The target is the iron-sulfur cluster repair di-iron protein from Sutterellaceae.

Target sequence: MSLPEYASQSVGNVASKSTAFAKVLNDAGVDFCCHGSDGFSEACRKAGADPEKVAQELDSVVGVPAQMSHDFNTWPTDLLSDYVLKVHHRGIRKVGPKILDLLAKVVEVHGPNHPELHEIQSLFQQTMVDLTNHLMKEEMMLYPFIYQLCDGDLNHHSVQAFHCGSVESPIGVMEAEHEEEGQRQERIRQLTNDYTPPADACGSLKLTYALLKQFKDDLHEHIHLENNLIFPRALEIESRVVER

Starting binder: QISRADYDELIAKLRELNEKAAEIFEALNERLEKSSDKEEYRELRREALEEIEELFDEFFEEFFQ

Predicted starting complex, target first:
């Protein structure tokens, strides 16, 4: 009886148990990253997915070998932070500009017959402006303190308080920005008809849609790791190691 | 500039890049669980991060130039 076990949990908690679970939820269109506090069944219904069917899919991947599934819950917070910075933040900076270049090309070629490409381009331009500022704030202000918290926890010493008192406030700002970006990515998904290139798409348009999809999938993991693992853990560590 | 077959290969390699990165971090995590030495912890982490840098530099030099 699998559904009752999942239904008693938040969707973020279910997603955190394995990358195989996160993949099932992502394939079902279930938002586990920005609304990870929603109950599992509610999150499924919001996505238009049957909770019982999703639960069956989750059960089918319980035994997936470790090389195909990572349990991020077992990673310490500084390791998770390294992964986000060196994989996800770098990925945005490396792949995002390529997507922008491709969008400019395909809008010129296909825009007359596919007017939605102008809106997709405008949205992704805003994505890159907002994410560039977002990543800078995380890297300059938030992650350095998170690393100090992790060091204090590992080595059993106190840490000076965050310069604005608590990391809770900047975490809240980052989470709000994650929500805004999640909504923008959902609009791009809708405009691309779930990243399905039109029949007359050239190779560049097909590549653009595939990269947009991969970018969204990677961003979902990025937001999930921050919202559901790194940020809650940082707040908990702060409560234990910061001198008041 | 890139054929359809090359596009599919690029996307597959991009996904493979992220999986290889996750494998490096998972291997690091397993070694860190066995370590009780603060200096060993820092060295293992430094080595893995260098491996990640090389992995990504090689990929983007090959596919995104």
């Amino acid at each position: 009886m699998s559904l009752p076990e999942y239904a008693s949990q938040s969707v973020g908690n279910v997603a955190s148990k394995s990358t195989a679970f996160a993949k099932v939820l992502n394939d079902a269109g279930v938002d586990f990253c920005c609304h990870g506090s929603d109950g599992f069944s509610e999150a499924c219904r919001k996505a238009g997915a049957d909770p019982e069917k999703v639960a069956q899919e989750l059960d089918s991947v319980v035994g997936v070998p470790a090389q195909m599934s990572h349990d991020f819950n077992t990673w310490p917070t500084d390791l998770l932070s390294d992964y986000v910075l060196k994989v996800h933040h770098r990925g945005i900076r490396k792949v995002g500009p390529k997507i922008l270049d491709l969008l400019a090309k395909v809008v010129e070629v296909h825009g007359p017959n596919h007017p939605e490409l102008h809106e997709i381009q405008s949205l992704f331009q805003q994505t890159m402006v907002d994410l560039t500022n977002h990543l800078m704030k995380e890297e300059m202000m938030l992650y350095p303190f998170i690393y100090q918290l992790c060091d204090g926890d590992l080595n059993h010493h106190s840490v000076q308080a965050f310069h604005c008192g608590s990391v809770e406030s900047p975490i809240g700002v980052m989470e709000a920005e994650h929500e805004e970006e999640g909504q923008r990515q959902e609009r791009i998904r809708q405009l691309t008809n779930d990243y399905t290139p039109p029949a007359d798409a050239c190779g560049s348009l097909k590549l653009t849609y595939a990269l947009l999809k991969q970018f969204k999938d990677d961003l979902h993991e990025h937001i999930h790791l921050e919202n559901n693992l790194i940020f809650p853990r940082a707040l908990e560590i702060e409560s234990r190691v910061v001198e008041r | 500039q890139i054929s359809r077959a090359d596009y599919d290969e690029l996307i597959a390699k991009l996904r493979e890049l992220n999986e290889k990165a996750a494998e490096i971090f998972e291997a690091l995590n397993e070694r860190l669980e066995k370590s009780s030495d603060k200096e060993e912890y820092r060295e293992l982490r430094r080595e893995a991060l260098e491996e990640i840098e090389e992995l990504f530099d090689e990929f983007f030099e090959e596919f995104f130039q």

Every structure and outcome here is a model's prediction, not a laboratory measurement.

Q: Binder residue I2 sits in a loop and grazes the target's L207. What does the mutation I2->V do?

A: Predicted binding is unchanged. V2 brushes the target's K98 instead, and neither contact seems substantial enough to matter. The starting binder remains the template, the best design so far, on which each variant is built.

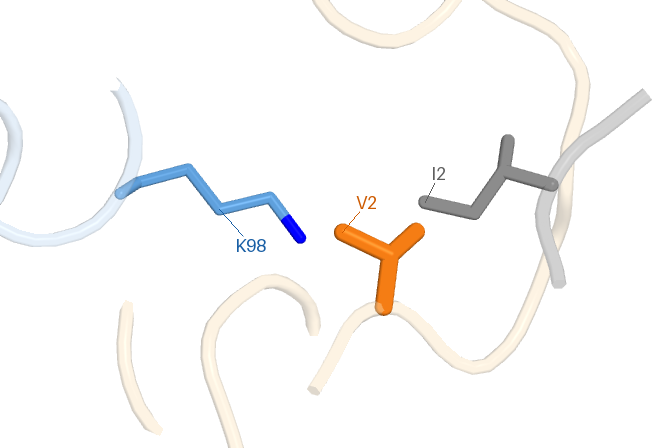
I2->V near the target's K98, with the old binder laid onto the new pose, the old side chain gray, the new one orange and the target blue. In every panel, a dashed line is a polar contact in that particular model; the description keeps to bonds found in a majority of the models.

Q: The binder's F60, in helix 2, rests against the target's K94 and V95, and F64, in the loop beyond, against V95 and K98. How does F60->L/F64->H fare?

A: It is level by the score and is not kept. Both positions let go of V95, but L60 lies along the target's K94 and K98, and H64 hydrogen-bonds to K98. These changes, along with shifts elsewhere, may roughly cancel.

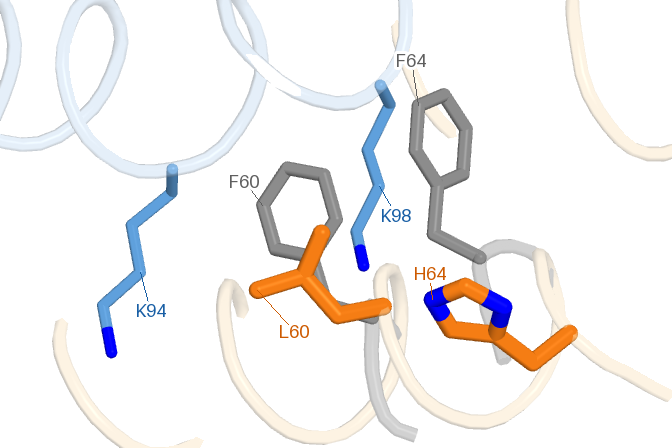
F60->L/F64->H by the target's K94 and K98, with the old binder laid onto the new pose.

Q: In helix 1, the binder's E19 hydrogen-bonds to the target's H70. What happens with E19->D?

A: Predicted affinity holds steady, and the template stands. The shorter aspartate hardly reaches H70, which suggests that this hydrogen bond contributes little.

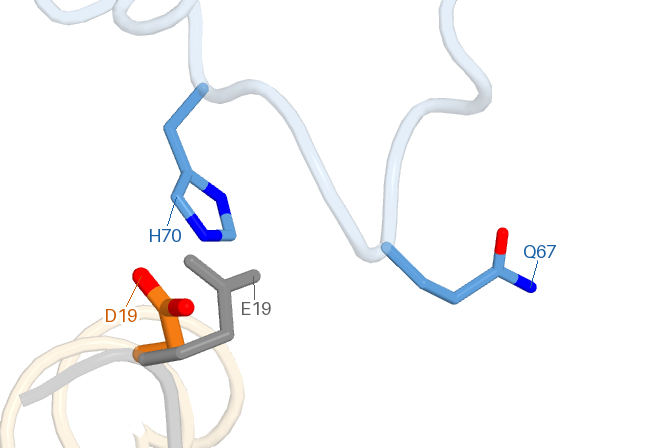
E19->D beside the target's Q67 and H70.

Q: R45, in the binder's helix 2, forms a salt bridge with the target's D82. What comes of R45->H?

A: Predicted binding is greatly reduced, so R45 stays. H45 still hydrogen-bonds to D82, but histidine is shorter and mostly uncharged, and probably a poor substitute for a full charge pair. Farther off, the binder's F64 loses contact with the target's V95.

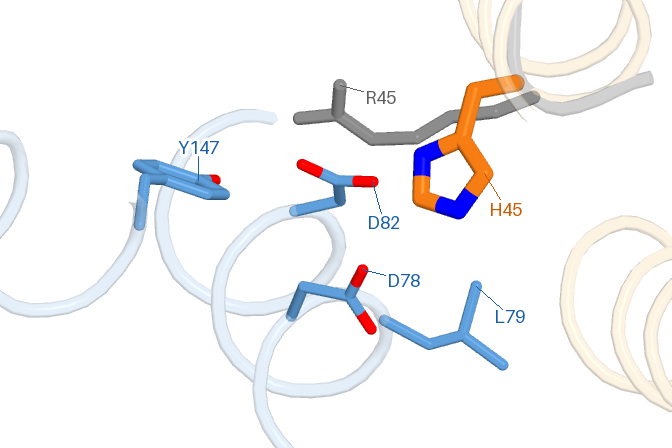
R45->H among the target's D78, L79, D82 and Y147.

Q: The binder's I2 skims the target's L207, while F56 in helix 2 leans on V87 and R90. What about I2->L/F56->Y?

A: There is no predicted gain or loss, and neither mutation is kept. Both new residues retain the old contacts, and the hydroxyl of Y56 finds no evident partner.

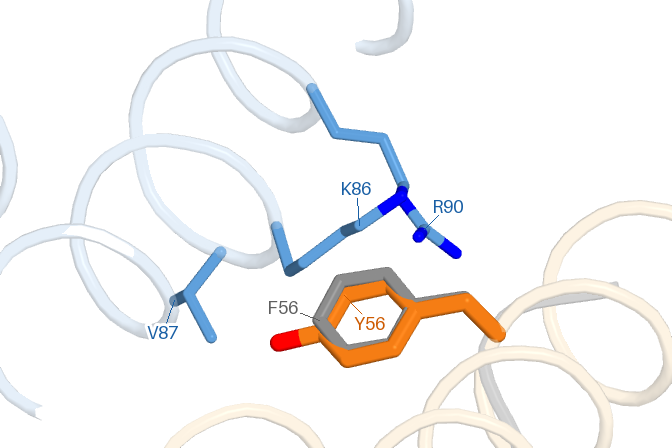
F56->Y next to the target's K86, V87 and R90.

Q: E26, in the binder's helix 1, hydrogen-bonds to the target's W75. How does E26->Q compare?

A: Predicted binding is improved, and this variant becomes the template. Q26 keeps the W75 bond, settles against the target's H70 and hydrogen-bonds to the backbone of D71. An amide can donate hydrogen bonds as well as accept them, and it brings no negative charge toward D71, which may be why it suits this loop. Nearby, the binder's E19 switches from the target's H70 to S69, and the binder's N18 and E23 pick up contacts with V87 and S69, respectively.

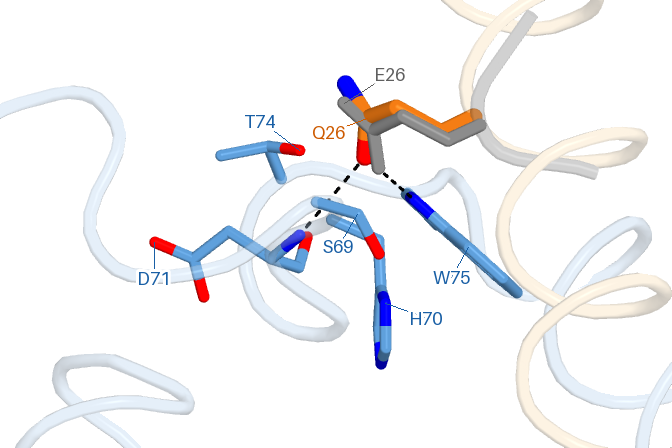
E26->Q with the target's S69, H70, D71, T74 and W75.

Q: The binder's R45 still pairs with the target's D82. What is the effect of R45->Q?

A: Predicted affinity decreases sharply, and the mutation is dropped. Neutral Q45 makes only glancing contact with D82. The binder's Y41 also loses its hydrogen bond to the target's D78, and the binder's L49 comes away from D82, so the arginine may help seat this whole stretch of helix.

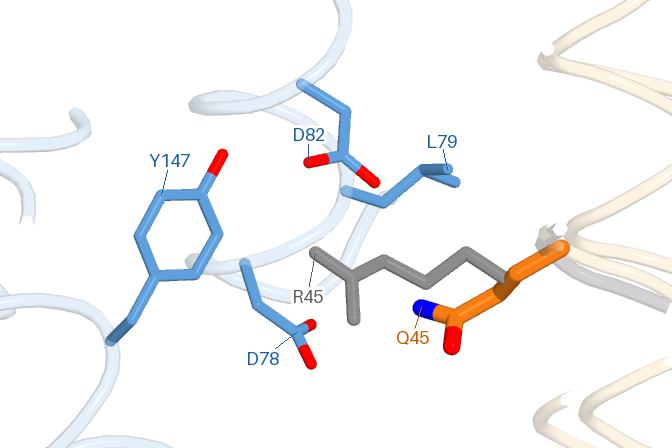
R45->Q facing the target's D78, L79, D82 and Y147.

Q: The binder's E33, in helix 1, lightly touches the target's T74. Where does E33->N lead?

A: The prediction stays about the same, as does the template. N33 has no lasting contact with the target, and there was apparently little to lose at this edge.

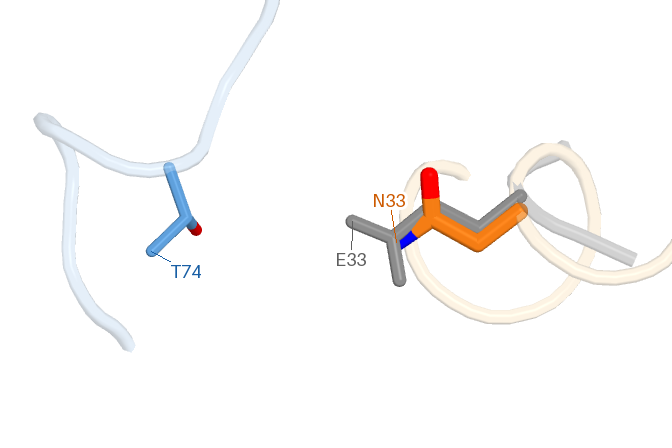
E33->N near the target's T74.

Q: L49, in the binder's helix 2, lies against the target's D82. What follows from L49->N?

A: Predicted binding is unchanged, so L49 remains. N49 hydrogen-bonds to D82 and touches the target's K86, while the binder's R45 adds a salt bridge to the target's D78. The contacts look richer but do not explain the flat result.

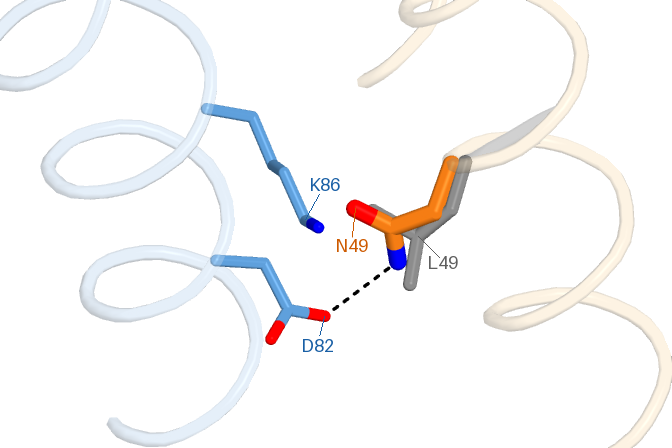
L49->N beside the target's D82 and K86.

Q: The binder's loop residue R4 puts a positive charge close to the target's K206, also positive. What does R4->D do?

A: Predicted affinity is essentially the same, and R4 is retained. D4 turns the repulsion into a salt bridge, but the binder's N18 and E19 lose their contacts with the target's V87 and S69. A charge pair on a loop near the chain's end may be too exposed to count for much.

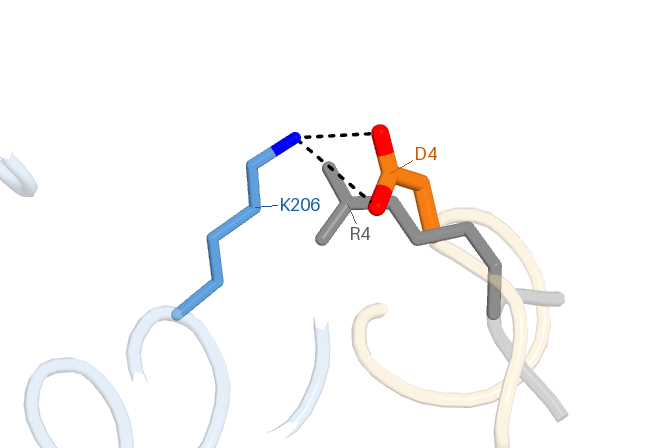
R4->D next to the target's K206.

Q: F25, in the binder's helix 1, nestles among the target's W75, L79, D82 and Y83. How does F25->Y turn out?

A: It ties with the template by the score and is set aside. Y25 gives up L79 but holds the other contacts, so the site seems to accept either ring.

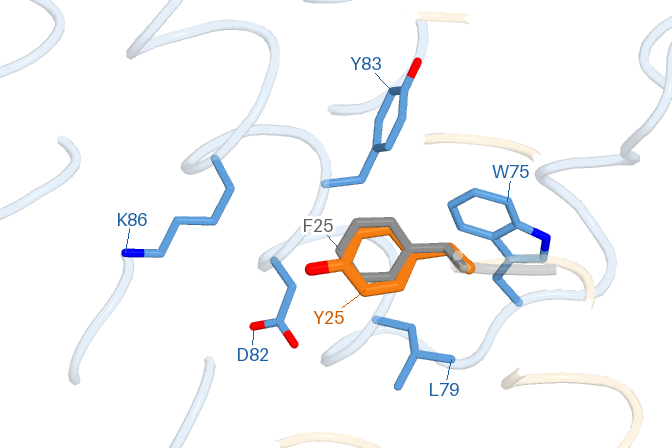
F25->Y among the target's W75, L79, D82, Y83 and K86.

Q: With the binder's R45 salt-bridged to the target's D82, what results from R45->Y?

A: The variant is predicted to bind far worse and is discarded. The model cannot place it reliably, so its contacts are unknown. Like histidine and glutamine, tyrosine lacks arginine's dependable positive charge, the likeliest common cause of these losses.

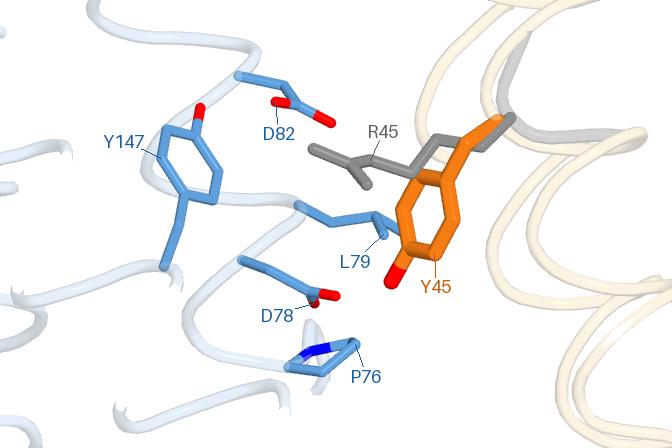
R45->Y near the target's D78, L79 and D82, with the variant laid onto the earlier design's pose.

Q: The binder's Q26 touches the target's H70 and hydrogen-bonds to W75 and the D71 backbone. What happens with Q26->Y?

A: The result is a predicted loss, and Q26 stays. Y26 still meets H70 but forms neither hydrogen bond, and the binder's E19 and E23 part from the target's S69. Being uncharged is apparently not enough here, and the amide's size and bonding pattern probably matter too.

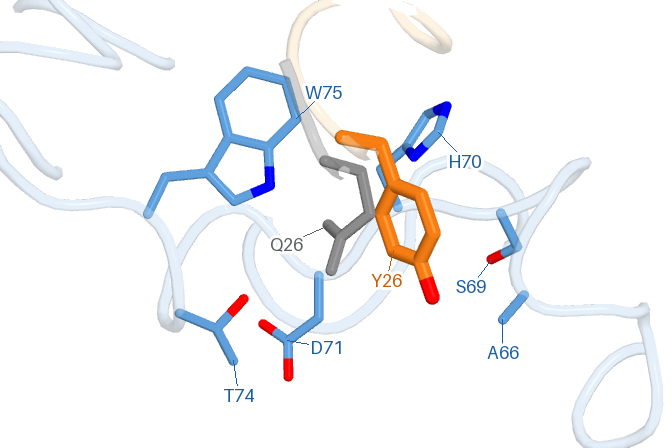
Q26->Y with the target's S69, H70, D71 and W75.

Q: In the binder's helix 1, Y7 sits against the target's G203 and L207, and A22 against H70 and Y83. How does Y7->P/A22->Y fare?

A: Predicted affinity increases, and both mutations enter the template. P7 contacts the target's K206 and L207, near the start of helix 1, where proline is most easily accommodated. Y22 spreads across the target's H70, F72 and W75 and hydrogen-bonds to the D71 backbone, plausibly filling space that alanine left empty. The binder's E19 returns to H70, while its I11 and L14 shed some packing. Neither mutation is tested alone, so the credit belongs to the pair.

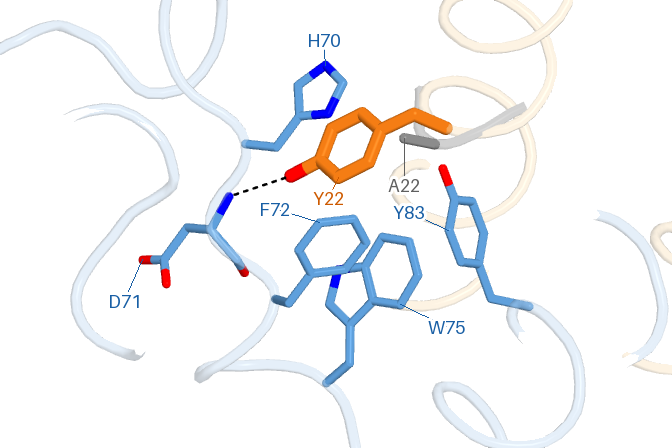
A22->Y beside the target's H70, D71, F72, W75 and Y83.

Q: The binder's E19 hydrogen-bonds to the target's H70, and F56 covers V87 and R90. What about E19->D/F56->M?

A: Predicted binding is no different, and the template holds. This time D19 keeps the H70 bond. M56 covers the same residues as the ring did, and the binder's D57 gains a salt bridge to the target's R90. Position 56 seems to accept a large hydrophobic side chain, aromatic or not.

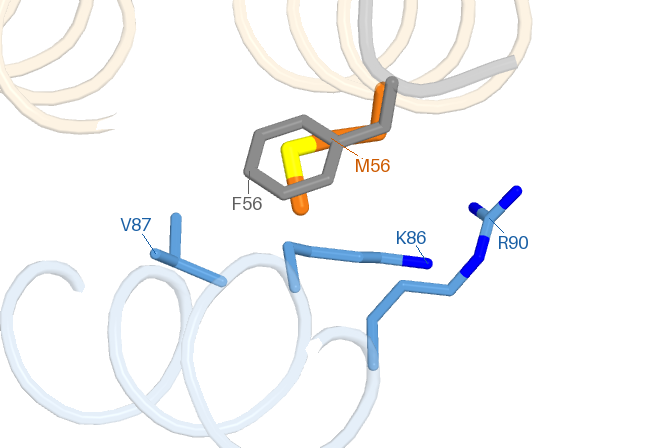
F56->M by the target's K86, V87 and R90.

Q: R15, in the binder's helix 1, hydrogen-bonds to the target's Q214. What comes of R15->Q?

A: The variant is predicted to bind about as well and is not adopted. Q15 preserves the hydrogen bond. With a neutral partner, this arginine's charge appears dispensable, unlike that of R45.

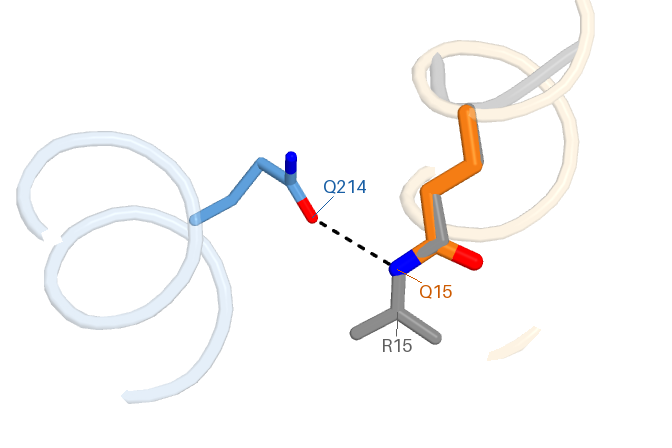
R15->Q next to the target's Q214.

Q: The binder's L14, in helix 1, just reaches the target's L211, while A48, in helix 2, has no regular target contact. What does L14->Y/A48->T do?

A: Predicted affinity is unchanged, and neither mutation is carried forward. Y14 extends to the target's V95 and Q214, while T48 stays clear of the interface. Why the added packing brings no benefit is not apparent from the contacts.

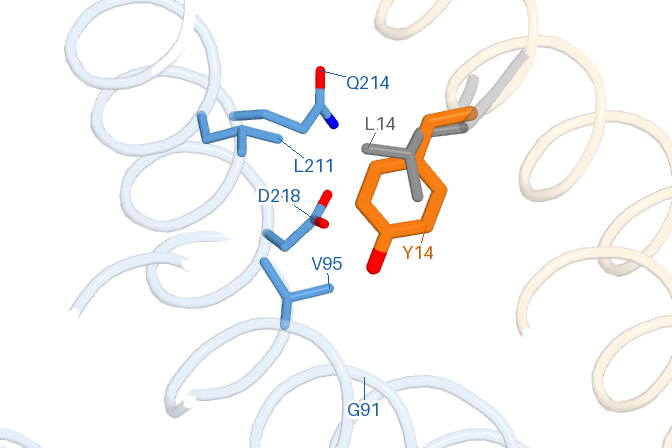
L14->Y among the target's V95, L211, Q214 and D218.

The best design overall carries Y7->P/A22->Y/E26->Q. It is predicted to bind far better than the starting binder, with a confidently modelled interface.

Final binder: QISRADPDELIAKLRELNEKAYEIFQALNERLEKSSDKEEYRELRREALEEIEELFDEFFEEFFQ

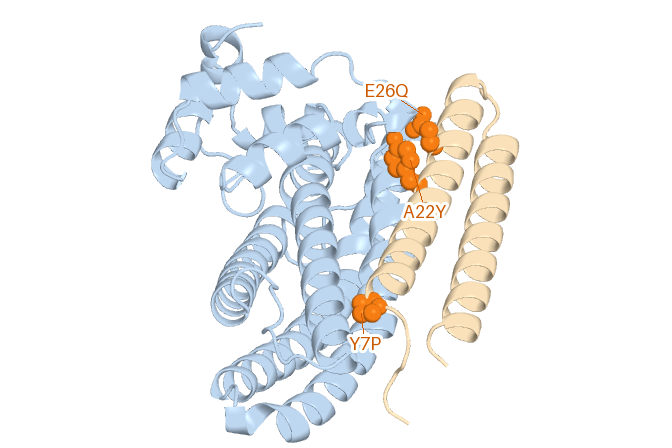
The final complex, with the target pale blue, the binder pale orange and the side chains that differ from the start as orange spheres.

The predictions favor, above all, arginine at binder position 45, opposite the target's D82. Histidine, glutamine and tyrosine there each bring a large predicted loss. Against the target's loop from H70 to W75, they favor glutamine at binder position 26 over both glutamate and tyrosine. They also favor tyrosine at 22, facing that same loop, together with proline at 7 by the target's K206 and L207.

Large hydrophobic binder residues supply much of the remaining modelled interface: an aromatic ring at 25 against the target's W75 and Y83, phenylalanine or a similar bulky residue at 56 over V87 and R90, and F60 and F64 around V95, where some substitution is tolerated. The binder's I11, L28, N29, K38, Y41 and E53 also make contact but are never varied, so their preferences are unknown.

The changes tried at binder positions 2, 4, 14, 15, 19, 33, 48 and 49 leave predicted binding about where it is, even when they add a hydrogen bond or salt bridge. What the predictions argue against is giving up the arginine that meets the target's D82, or trading the amide beside its W75 for an acid or a bulky ring.